# Engineering a nanobody against a cupin domain-containing protein

The target was a cupin domain-containing protein from Actinomycetota.

Target sequence, possibly one domain of the protein: MNVDDVIEMLGLEPLPQEGGMWTQTWRDERSSAIYFVMRPGDFSALHRLPGPELWHHYAGAAVEMLLLAPDGTVSRPVLGDDLARGQRPMVAVPAGVWMAATTTGDWSLTGATLAPAYQDDDLDMGDPDELTEAYPEAAADIARFTRGPA

Starting nanobody, numbered sequentially like the target: QVQLQESGGGLVQAGGSLRLSCAASGNTLSIDSMGWYRQAPGKERELVASIGYGGRTKYADSVKGRFTISRDNAKNTVYLQMNSLKPEDTAVYYCAAGDAGAMRFFGGGAEKYAYWGQGTQVTVSS

The two are predicted to dock like this:
């Protein structure tokens, strides 16, 4: 099964700007969930939320993640199914942790679950200059996982 | 794809009331925020009111206390109750909806609202 079949069968739509295919599959006041497909060049930009975001790997290549914790810790978990190599099929990102993700291959099908449900007003997008100052070890990854000023 | 259809505009005397409605159809699970903008002749489009999926509201200063935004998530419909209307409220009123994906993955880019209705005229006579 190729990625075009996945996109069609799951009813995924392009993000309004270039970079990935998605759909929200569940939404109520308690939780929300999405499918998210990434191909080379697509990424989830650095962001944080006031609640946890649970990432799920469903198919395709593993997903590399960047996590920037409030205590200054930088980690790079891999979302995927190769347990022997330390990959995990679910990664829980705690509240207040900056997170980003991208595929390591031709495509990845992921999900993300939020409790409480996603709201635009809760989203804090990372500013590359502020994050680079706070996490200088991760400067190259921060540049890679941020978009310029709107 | 999301389509927005406004209704409820018209002509009303100053001091009167109107209720605008905006129904969303299509992929409505992709919507988080909805709102109303207005544009008077020769002026830029301005925010009137917005409401998030969870009910959090924002209002322009010029309409606070007179206008109330609400939404019915089961019907994917947003409403604007406009009371104590003034001639200055005369404008085309546009329903707008934000794409949760654009906000979530791009921070909304340069445009918070990705979907717009065709507009409904509100005319307040003195």
């Amino acid at each position: 099964m190729n990625v075009d079949d996945v996109i069609e069968m799951l009813g995924l739509e392009p993000l309004p700007q270039e970079g990935g295919m998605w759909t929200q599959t569940w939404r109520d006041e308690r939780s929300s969930a999405i499918y998210f497909v990434m191909r080379p060049g697509d990424f989830s930009a650095l962001h944080r939320l006031p609640g946890p975001e649970l990432w799920h790997h469903y198919a395709g290549a593993a997903v590399e993640m960047l996590l920037l914790a409030p205590d200054g810790t930088v980690s790079r978990p891999v979302l995927g199914d190769d347990l022997a190599r330390g990959q995990r099929p679910m990664v829980a990102v705690p509240a207040g942790v900056w997170m980003a993700a991208t595929t390591t291959g031709d495509w990845s099908l992921t999900g993300a679950t939020l409790a409480p449900a996603y709201q635009d007003d809760d989203l804090d997008m990372g500013d590359p200059d502020e994050l680079t100052e706070a996490y200088p070890e991760a400067a190259a990854d921060i540049a890679r996982f941020t978009r310029g000023p709107a | 794809q999301v389509q927005l259809q406004e209704s409820g505009g018209g002509l009303v005397q100053a001091g009167g009331s109107l209720r605008l409605s905006c129904a969303a159809s299509g992929n409505t699970l992709s919507i988080d925020s909805m709102g109303w903008y207005r544009q008077a002749p020769g002026k830029e489009r301005e925010l009137v009111a917005s409401i998030g999926y969870g009910g959090r509201t924002k209002y322009a200063d010029s309409v606070k206390g007179r206008f109330t935004i609400s939404r019915d998530n089961a019907k994917n419909t947003v409403y604007l109750q406009m009371n104590s209307l003034k001639p200055e409220d005369t404008a085309v009123y546009y329903c707008a909806a934000g794409d949760a994906g654009a906000m979530r993955f791009f921070g909304g880019g340069a445009e918070k609202y990705a979907y717009w209705g065709q507009g409904t005229q509100v005319t307040v006579s003195s």

All structures, and all judgments of whether binding rose, fell or held steady, were computed rather than measured.

## Variant 1: K112R

The replacement K112R in CDR3 left predicted affinity essentially unchanged. The lysine had made no consistent contact, and the arginine only grazed target D121. Its positive charge suited an aspartate, but no salt bridge formed. The starting design remained the incumbent.

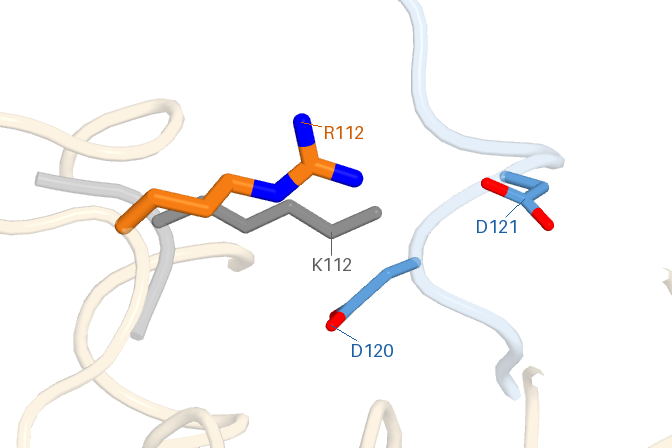
K112R near target D120 and D121, with the old side chain gray, the new one orange and target residues blue. The close-ups each come from a single predicted structure, whose polar contacts are dashed; a bond that most other predictions lack is treated as absent in the text.

## Variant 2: Y53I, D99L, F106G and G109Y

With Y53I in CDR2 and D99L, F106G and G109Y in CDR3, the nanobody was predicted to bind far more tightly. I53 kept the tyrosine's contact with target R27 and added Q119. L99 lay against target W22, a natural partner for a hydrophobic side chain, whereas the aspartate had met P16. G106 gave up packing on target L15, Q17, E18 and R147 for a backbone hydrogen bond to R147. Y109 packed on target Q17, which the glycine had only brushed.

Elsewhere, binder S30 and R104 gained hydrogen bonds to target Q24 and S44, while binder D32 lost its salt bridge to R27 and binder S33 its hydrogen bond to D120. No single replacement could be credited, and all four passed into the new incumbent.

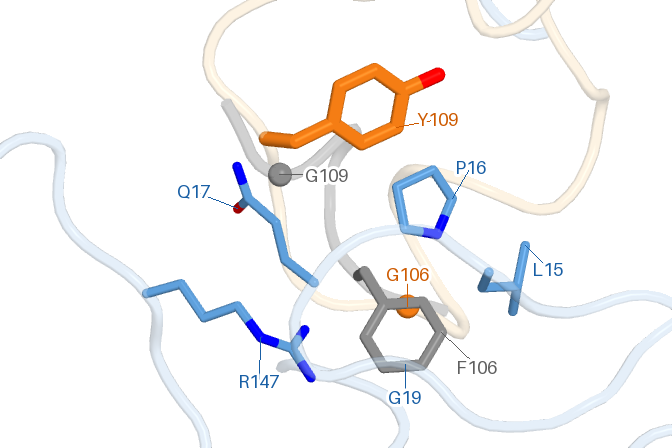
F106G and G109Y near target L15, Q17 and R147, with the old binder laid onto the new pose.

## Variant 3: Y109I

Predicted affinity held about steady after Y109I in CDR3. The tyrosine had packed on target Q17, while isoleucine made only glancing contact with P16, Q17, E18 and R147. The aromatic ring therefore seemed dispensable in this background, although the incumbent retained it.

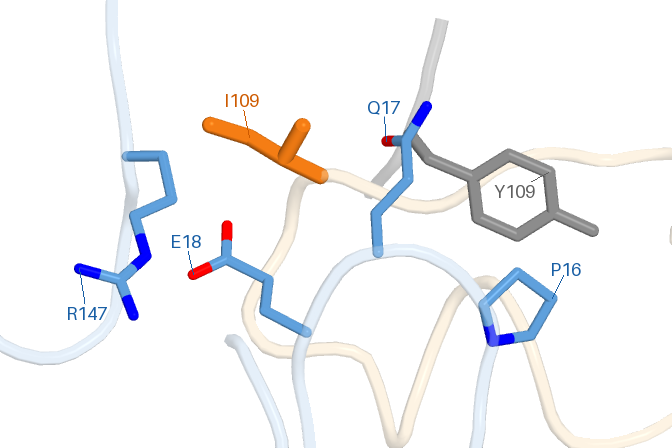
Y109I beside target P16, Q17, E18 and R147.

## Variant 4: I53Y, L99R, G101F and G106F

Combining I53Y in CDR2 with L99R, G101F and G106F in CDR3 sharply decreased predicted affinity. No reliable binding orientation emerged. Y53 and F106 had both been accommodated in the starting design, but R99 put a charge where leucine had met target W22, and F101 added a ring where glycine had skimmed target L15 and W22. Crowding was plausible but unproven, and the set was discarded.

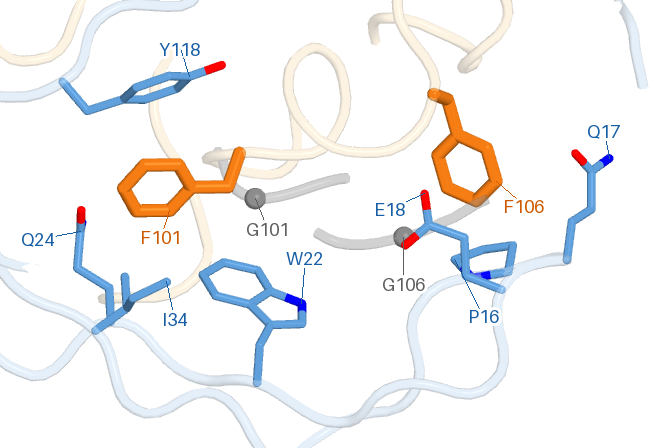
G101F and G106F with target Q17, W22, I34 and Y118.

## Variant 5: A100L

The single CDR3 replacement A100L was predicted to bind far more weakly. The alanine had nestled against target W22 and Y118, with its backbone hydrogen-bonded to Y118, whereas the leucine variant could not be placed with confidence. Aromatic neighbors usually suit leucine, so the likely problem was lack of room. A100 stayed.

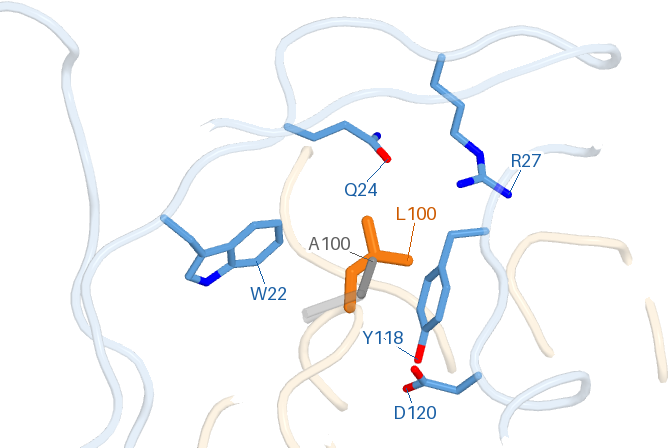
A100L with target W22, Q24 and Y118.

## Variant 6: S30G, R56I, G106E and Y109R

Predicted affinity decreased steeply with S30G in CDR1, R56I in CDR2, and G106E and Y109R in CDR3. The modelled arrangement became uncertain. S30G removed a hydroxyl bonded to the backbone of target Q24, and R56I removed a positive charge beside target D121. The other replacements introduced charges where the loop had met target R147 and Q17. Any could have contributed, and none was kept.

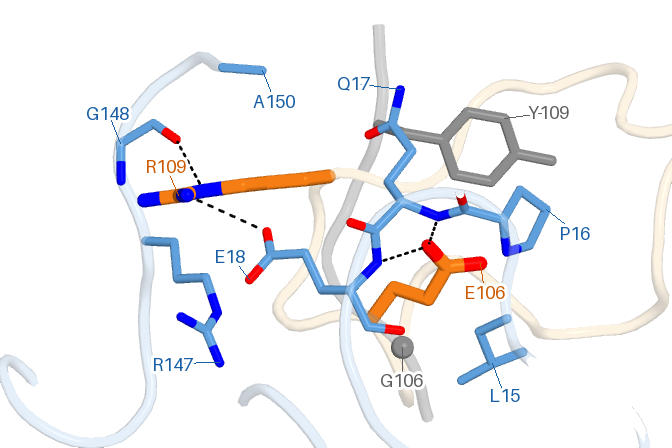
G106E and Y109R near target Q17, E18 and R147.

## Variant 7: F105E

F105E in CDR3 caused a large decrease in predicted affinity. The phenylalanine had occupied a mostly hydrophobic pocket lined by target W22, I34, F36, S44 and W55. Glutamate yielded no convincing complex, probably because it both removed the ring's packing and required burying a charge among nonpolar groups. The incumbent stood.

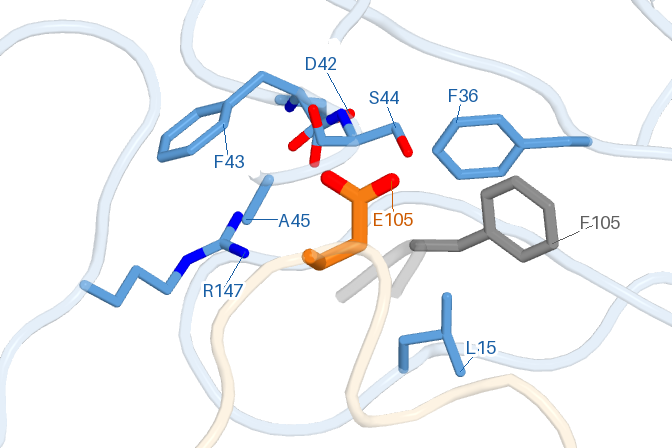
F105E near target L15, F36 and S44, with the variant laid onto the earlier design's pose.

## Variant 8: R56K, L99R, G107R and Y109S

A variant carrying R56K in CDR2 and L99R, G107R and Y109S in CDR3 was predicted to bind more weakly. K56 still met target D121, and R99 packed on L15 as well as W22. R107 exchanged the glycine's light contacts for a hydrogen bond to the backbone of target G41, while S109 only grazed Q17 and R147.

Despite new backbone bonds from binder G106 and G108, binder M103, R104 and F105 lost contacts with target M125, S44 and I34, respectively. A less well seated CDR3 may have outweighed the gains, and the set was dropped.

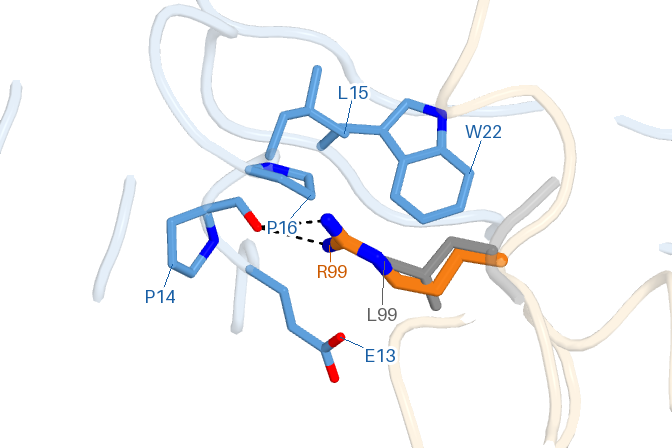
L99R beside target L15, P16 and W22.

## Variant 9: S30D

After S30D in CDR1, the nanobody was predicted to bind far more weakly. Serine had rested on target W22 and hydrogen-bonded to the backbone of Q24. The aspartate variant had no dependable model, suggesting that this spot suited a small neutral hydroxyl better than a carboxylate, which is costly to strip of water. S30 was retained.

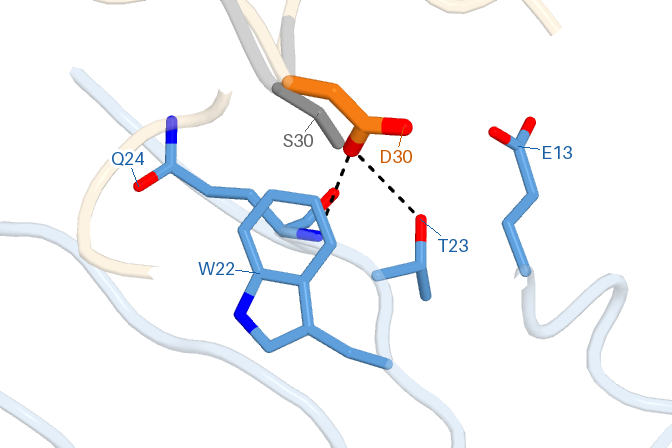
S30D near target W22, T23 and Q24.

## Variant 10: K112R

Introduced into the incumbent from variant 2, K112R increased predicted affinity. The lysine had lacked a steady partner, but arginine formed a salt bridge with target D120. Binder S33 regained its hydrogen bond to D120, and binder M103 and F105 added backbone bonds to target R147 and G20.

The same replacement had been neutral in variant 1, so the intervening changes had presumably brought D120 within reach. This variant became the incumbent.

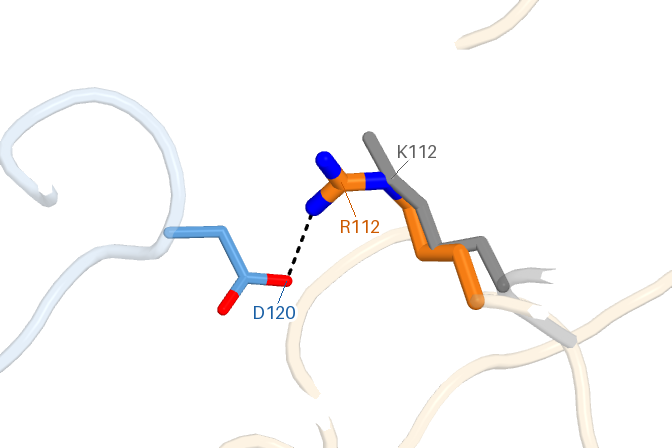
K112R beside target D120.

## Variant 11: D32S, G54E, G108L and R112Y

Together, D32S in CDR1, G54E in CDR2, and G108L and R112Y in CDR3 greatly decreased predicted affinity. The complex could no longer be modelled reliably. R112Y removed the salt bridge to target D120. D32S relieved a close approach of like charges, but replaced a residue that packed on target Q119 and D120 and bonded to the D120 backbone. The other replacements enlarged glycines near target Q119 and Q17. Their effects were inseparable, and all were rejected.

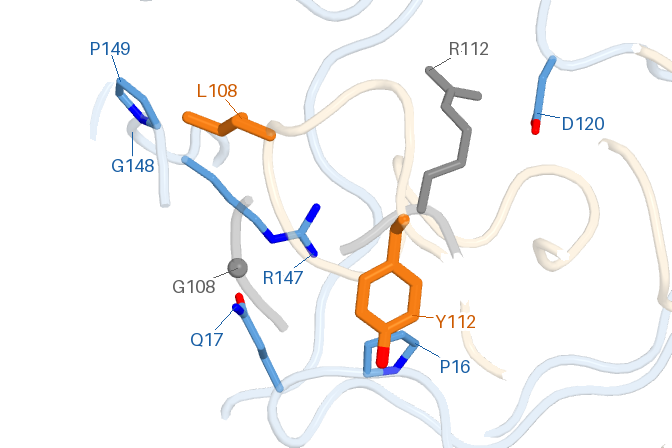
G108L and R112Y near target Q17, D120 and R147, with the variant laid onto the earlier design's pose.

## Variant 12: R104A

The CDR3 variant R104A was predicted to bind much more weakly. Alanine preserved the backbone bonds to target S44 and A45 and the packing on H47 and L123, but lost Y118 and the salt bridge to target E53. Contacts of binder S33, A102 and M103 also disappeared, although new backbone bonds formed elsewhere. Arginine's long, charged side chain appeared to be an anchor, and it stayed.

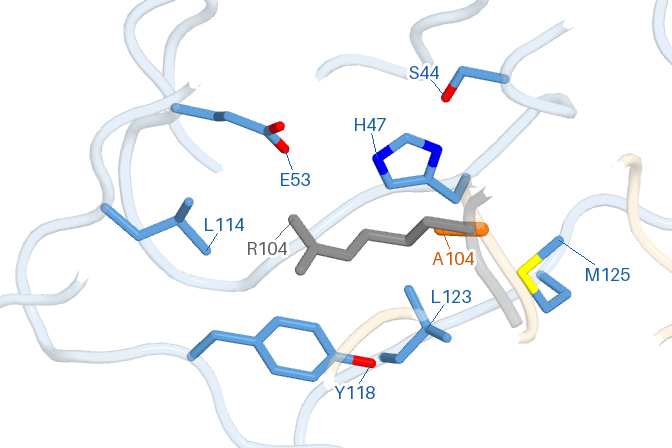
R104A among target H47, E53, Y118 and L123.

## Variant 13: S30L, A100T, F105D and G108D

Predicted affinity decreased heavily when S30L in CDR1 accompanied A100T, F105D and G108D in CDR3. No trustworthy placement was found. F105D offered a carboxylate to the hydrophobic pocket, as in variant 7, and might have sufficed alone. However, L30 and T100 also added bulk beside target W22, and D108 added charge near target Q17. The incumbent was unchanged.

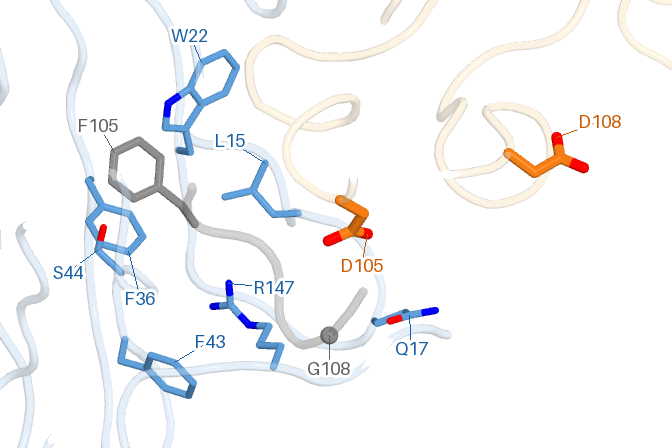
F105D and G108D near target Q17, W22 and F36, with the variant laid onto the earlier design's pose.

## Variant 14: A114S

With A114S in CDR3, the nanobody was predicted to bind more tightly. The alanine had made no lasting contact, whereas serine packed on target P16. Binder S33 gained a backbone bond to target D120, while binder Y115 lost a hydrogen bond to target E13. These small shifts did not clearly explain the gain. S114 joined the incumbent.

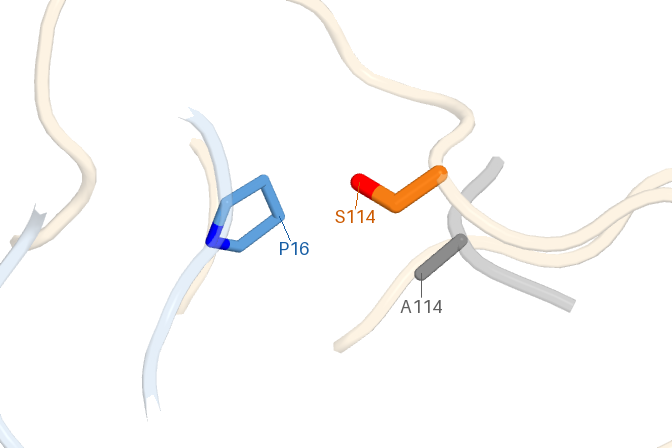
A114S beside target P16.

## Variant 15: L29Y

L29Y in CDR1 decreased predicted affinity. Leucine had packed on target T25 and R27. Tyrosine kept the backbone bond to Q24, packed on Q24, W26 and R27, and hydrogen-bonded to the R27 backbone, while binder N27 gained a bond to target E13. Apart from the loss of T25, the contacts offered little explanation. L29 was kept.

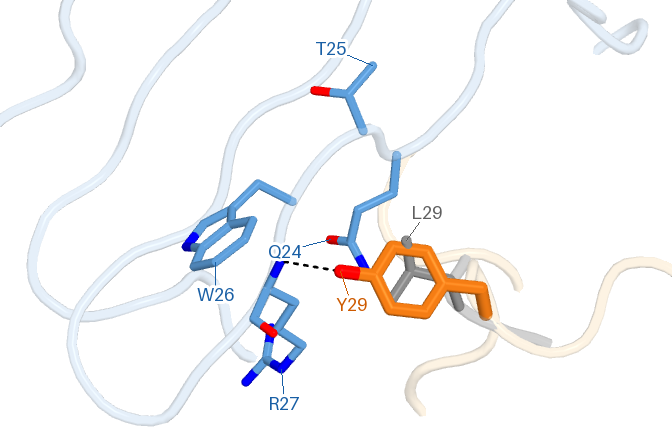
L29Y along target Q24, T25, W26 and R27.

## Variant 16: N27A, S33D, Y109F and S114V

The combination of N27A and S33D in CDR1 with Y109F and S114V in CDR3 was predicted to bind far more weakly. Its position on the target was unresolved. N27A removed a hydrogen bond to target T23, and S33D placed a negative charge beside target D120, a plausible source of repulsion. F109 lacked the hydroxyl of a tyrosine that by now lay along target G148, P149 and A150, and V114 added bulk at target P16. None was carried forward.

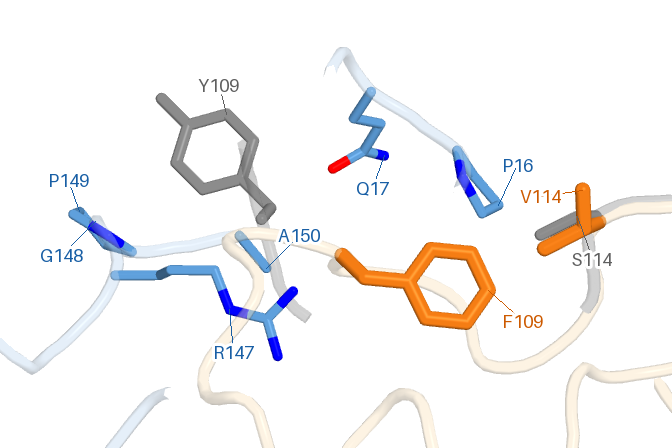
Y109F and S114V near target P16, Q17 and P149, with the variant laid onto the earlier design's pose.

## Variant 17: R104K

Predicted affinity decreased markedly with R104K in CDR3. Arginine had paired with target E53 while packing on H47, Y118 and L123, but lysine gave no credible complex. Taken with R104A, this suggested that the site needed the reach and flat guanidinium group of arginine as well as its charge. The incumbent kept R104.

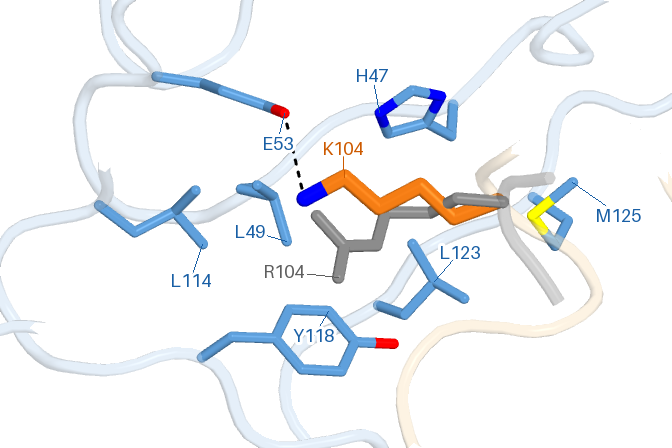
R104K among target H47, E53, Y118 and L123.

## Variant 18: G52T, G101R, F105I and Y109L

G52T in CDR2, together with G101R, F105I and Y109L in CDR3, produced a large decrease in predicted affinity. The binding geometry was left in doubt. Isoleucine, though hydrophobic, may have filled the F105 pocket poorly. T52 added bulk near target D121, R101 added bulk and charge near target L15 and W22, and L109 removed the ring lying along target P149. The cause was not isolated, and the set was discarded.

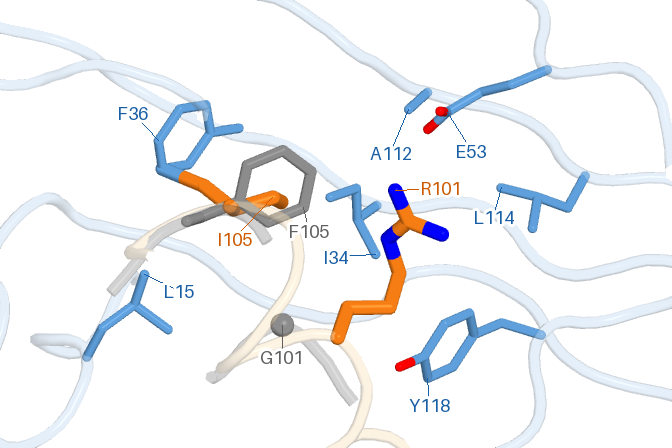
F105I and G101R near target L15, I34, F36 and Y118.

## The resulting design

Variant 14 was the best overall, carrying Y53I, D99L, F106G, G109Y, K112R and A114S. It was predicted to bind far more tightly than the starting nanobody, through a confidently modelled interface.

Final sequence: QVQLQESGGGLVQAGGSLRLSCAASGNTLSIDSMGWYRQAPGKERELVASIGIGGRTKYADSVKGRFTISRDNAKNTVYLQMNSLKPEDTAVYYCAAGLAGAMRFGGGYAERYSYWGQGTQVTVSS

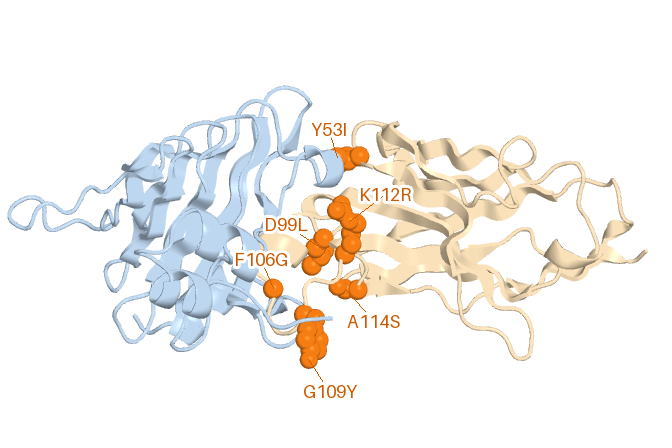
The final complex, with the target pale blue, the binder pale orange and side chains differing from the start as orange spheres.

## What the target wants from a binder

The predictions favored a CDR3 anchored by R104 and F105. Binder position 104 called for arginine, reaching target E53 beside H47 and Y118, and neither alanine nor lysine could substitute. Position 105 favored phenylalanine in the pocket formed by target L15, W22, I34, F36 and W55.

Beside target W22, the predictions favored small residues at binder A100 and S30. Binder L29 was preferred to tyrosine along target T25 and R27, and S114 to alanine at target P16. Target D120 was served by hydrogen bonds from binder S33 and, in a suitable background, a salt bridge from R112. Binder I53, L99, G106 and Y109 were supported only as a group, with glycines 106 to 108 bonding to the target through their backbones.

The clearest things to avoid were negative charge at binder positions 30 and 105, extra bulk at 100, and loss of arginine at 104. Enlarging the interface glycines also accompanied weaker predicted binding in most cases, although it was never tested alone.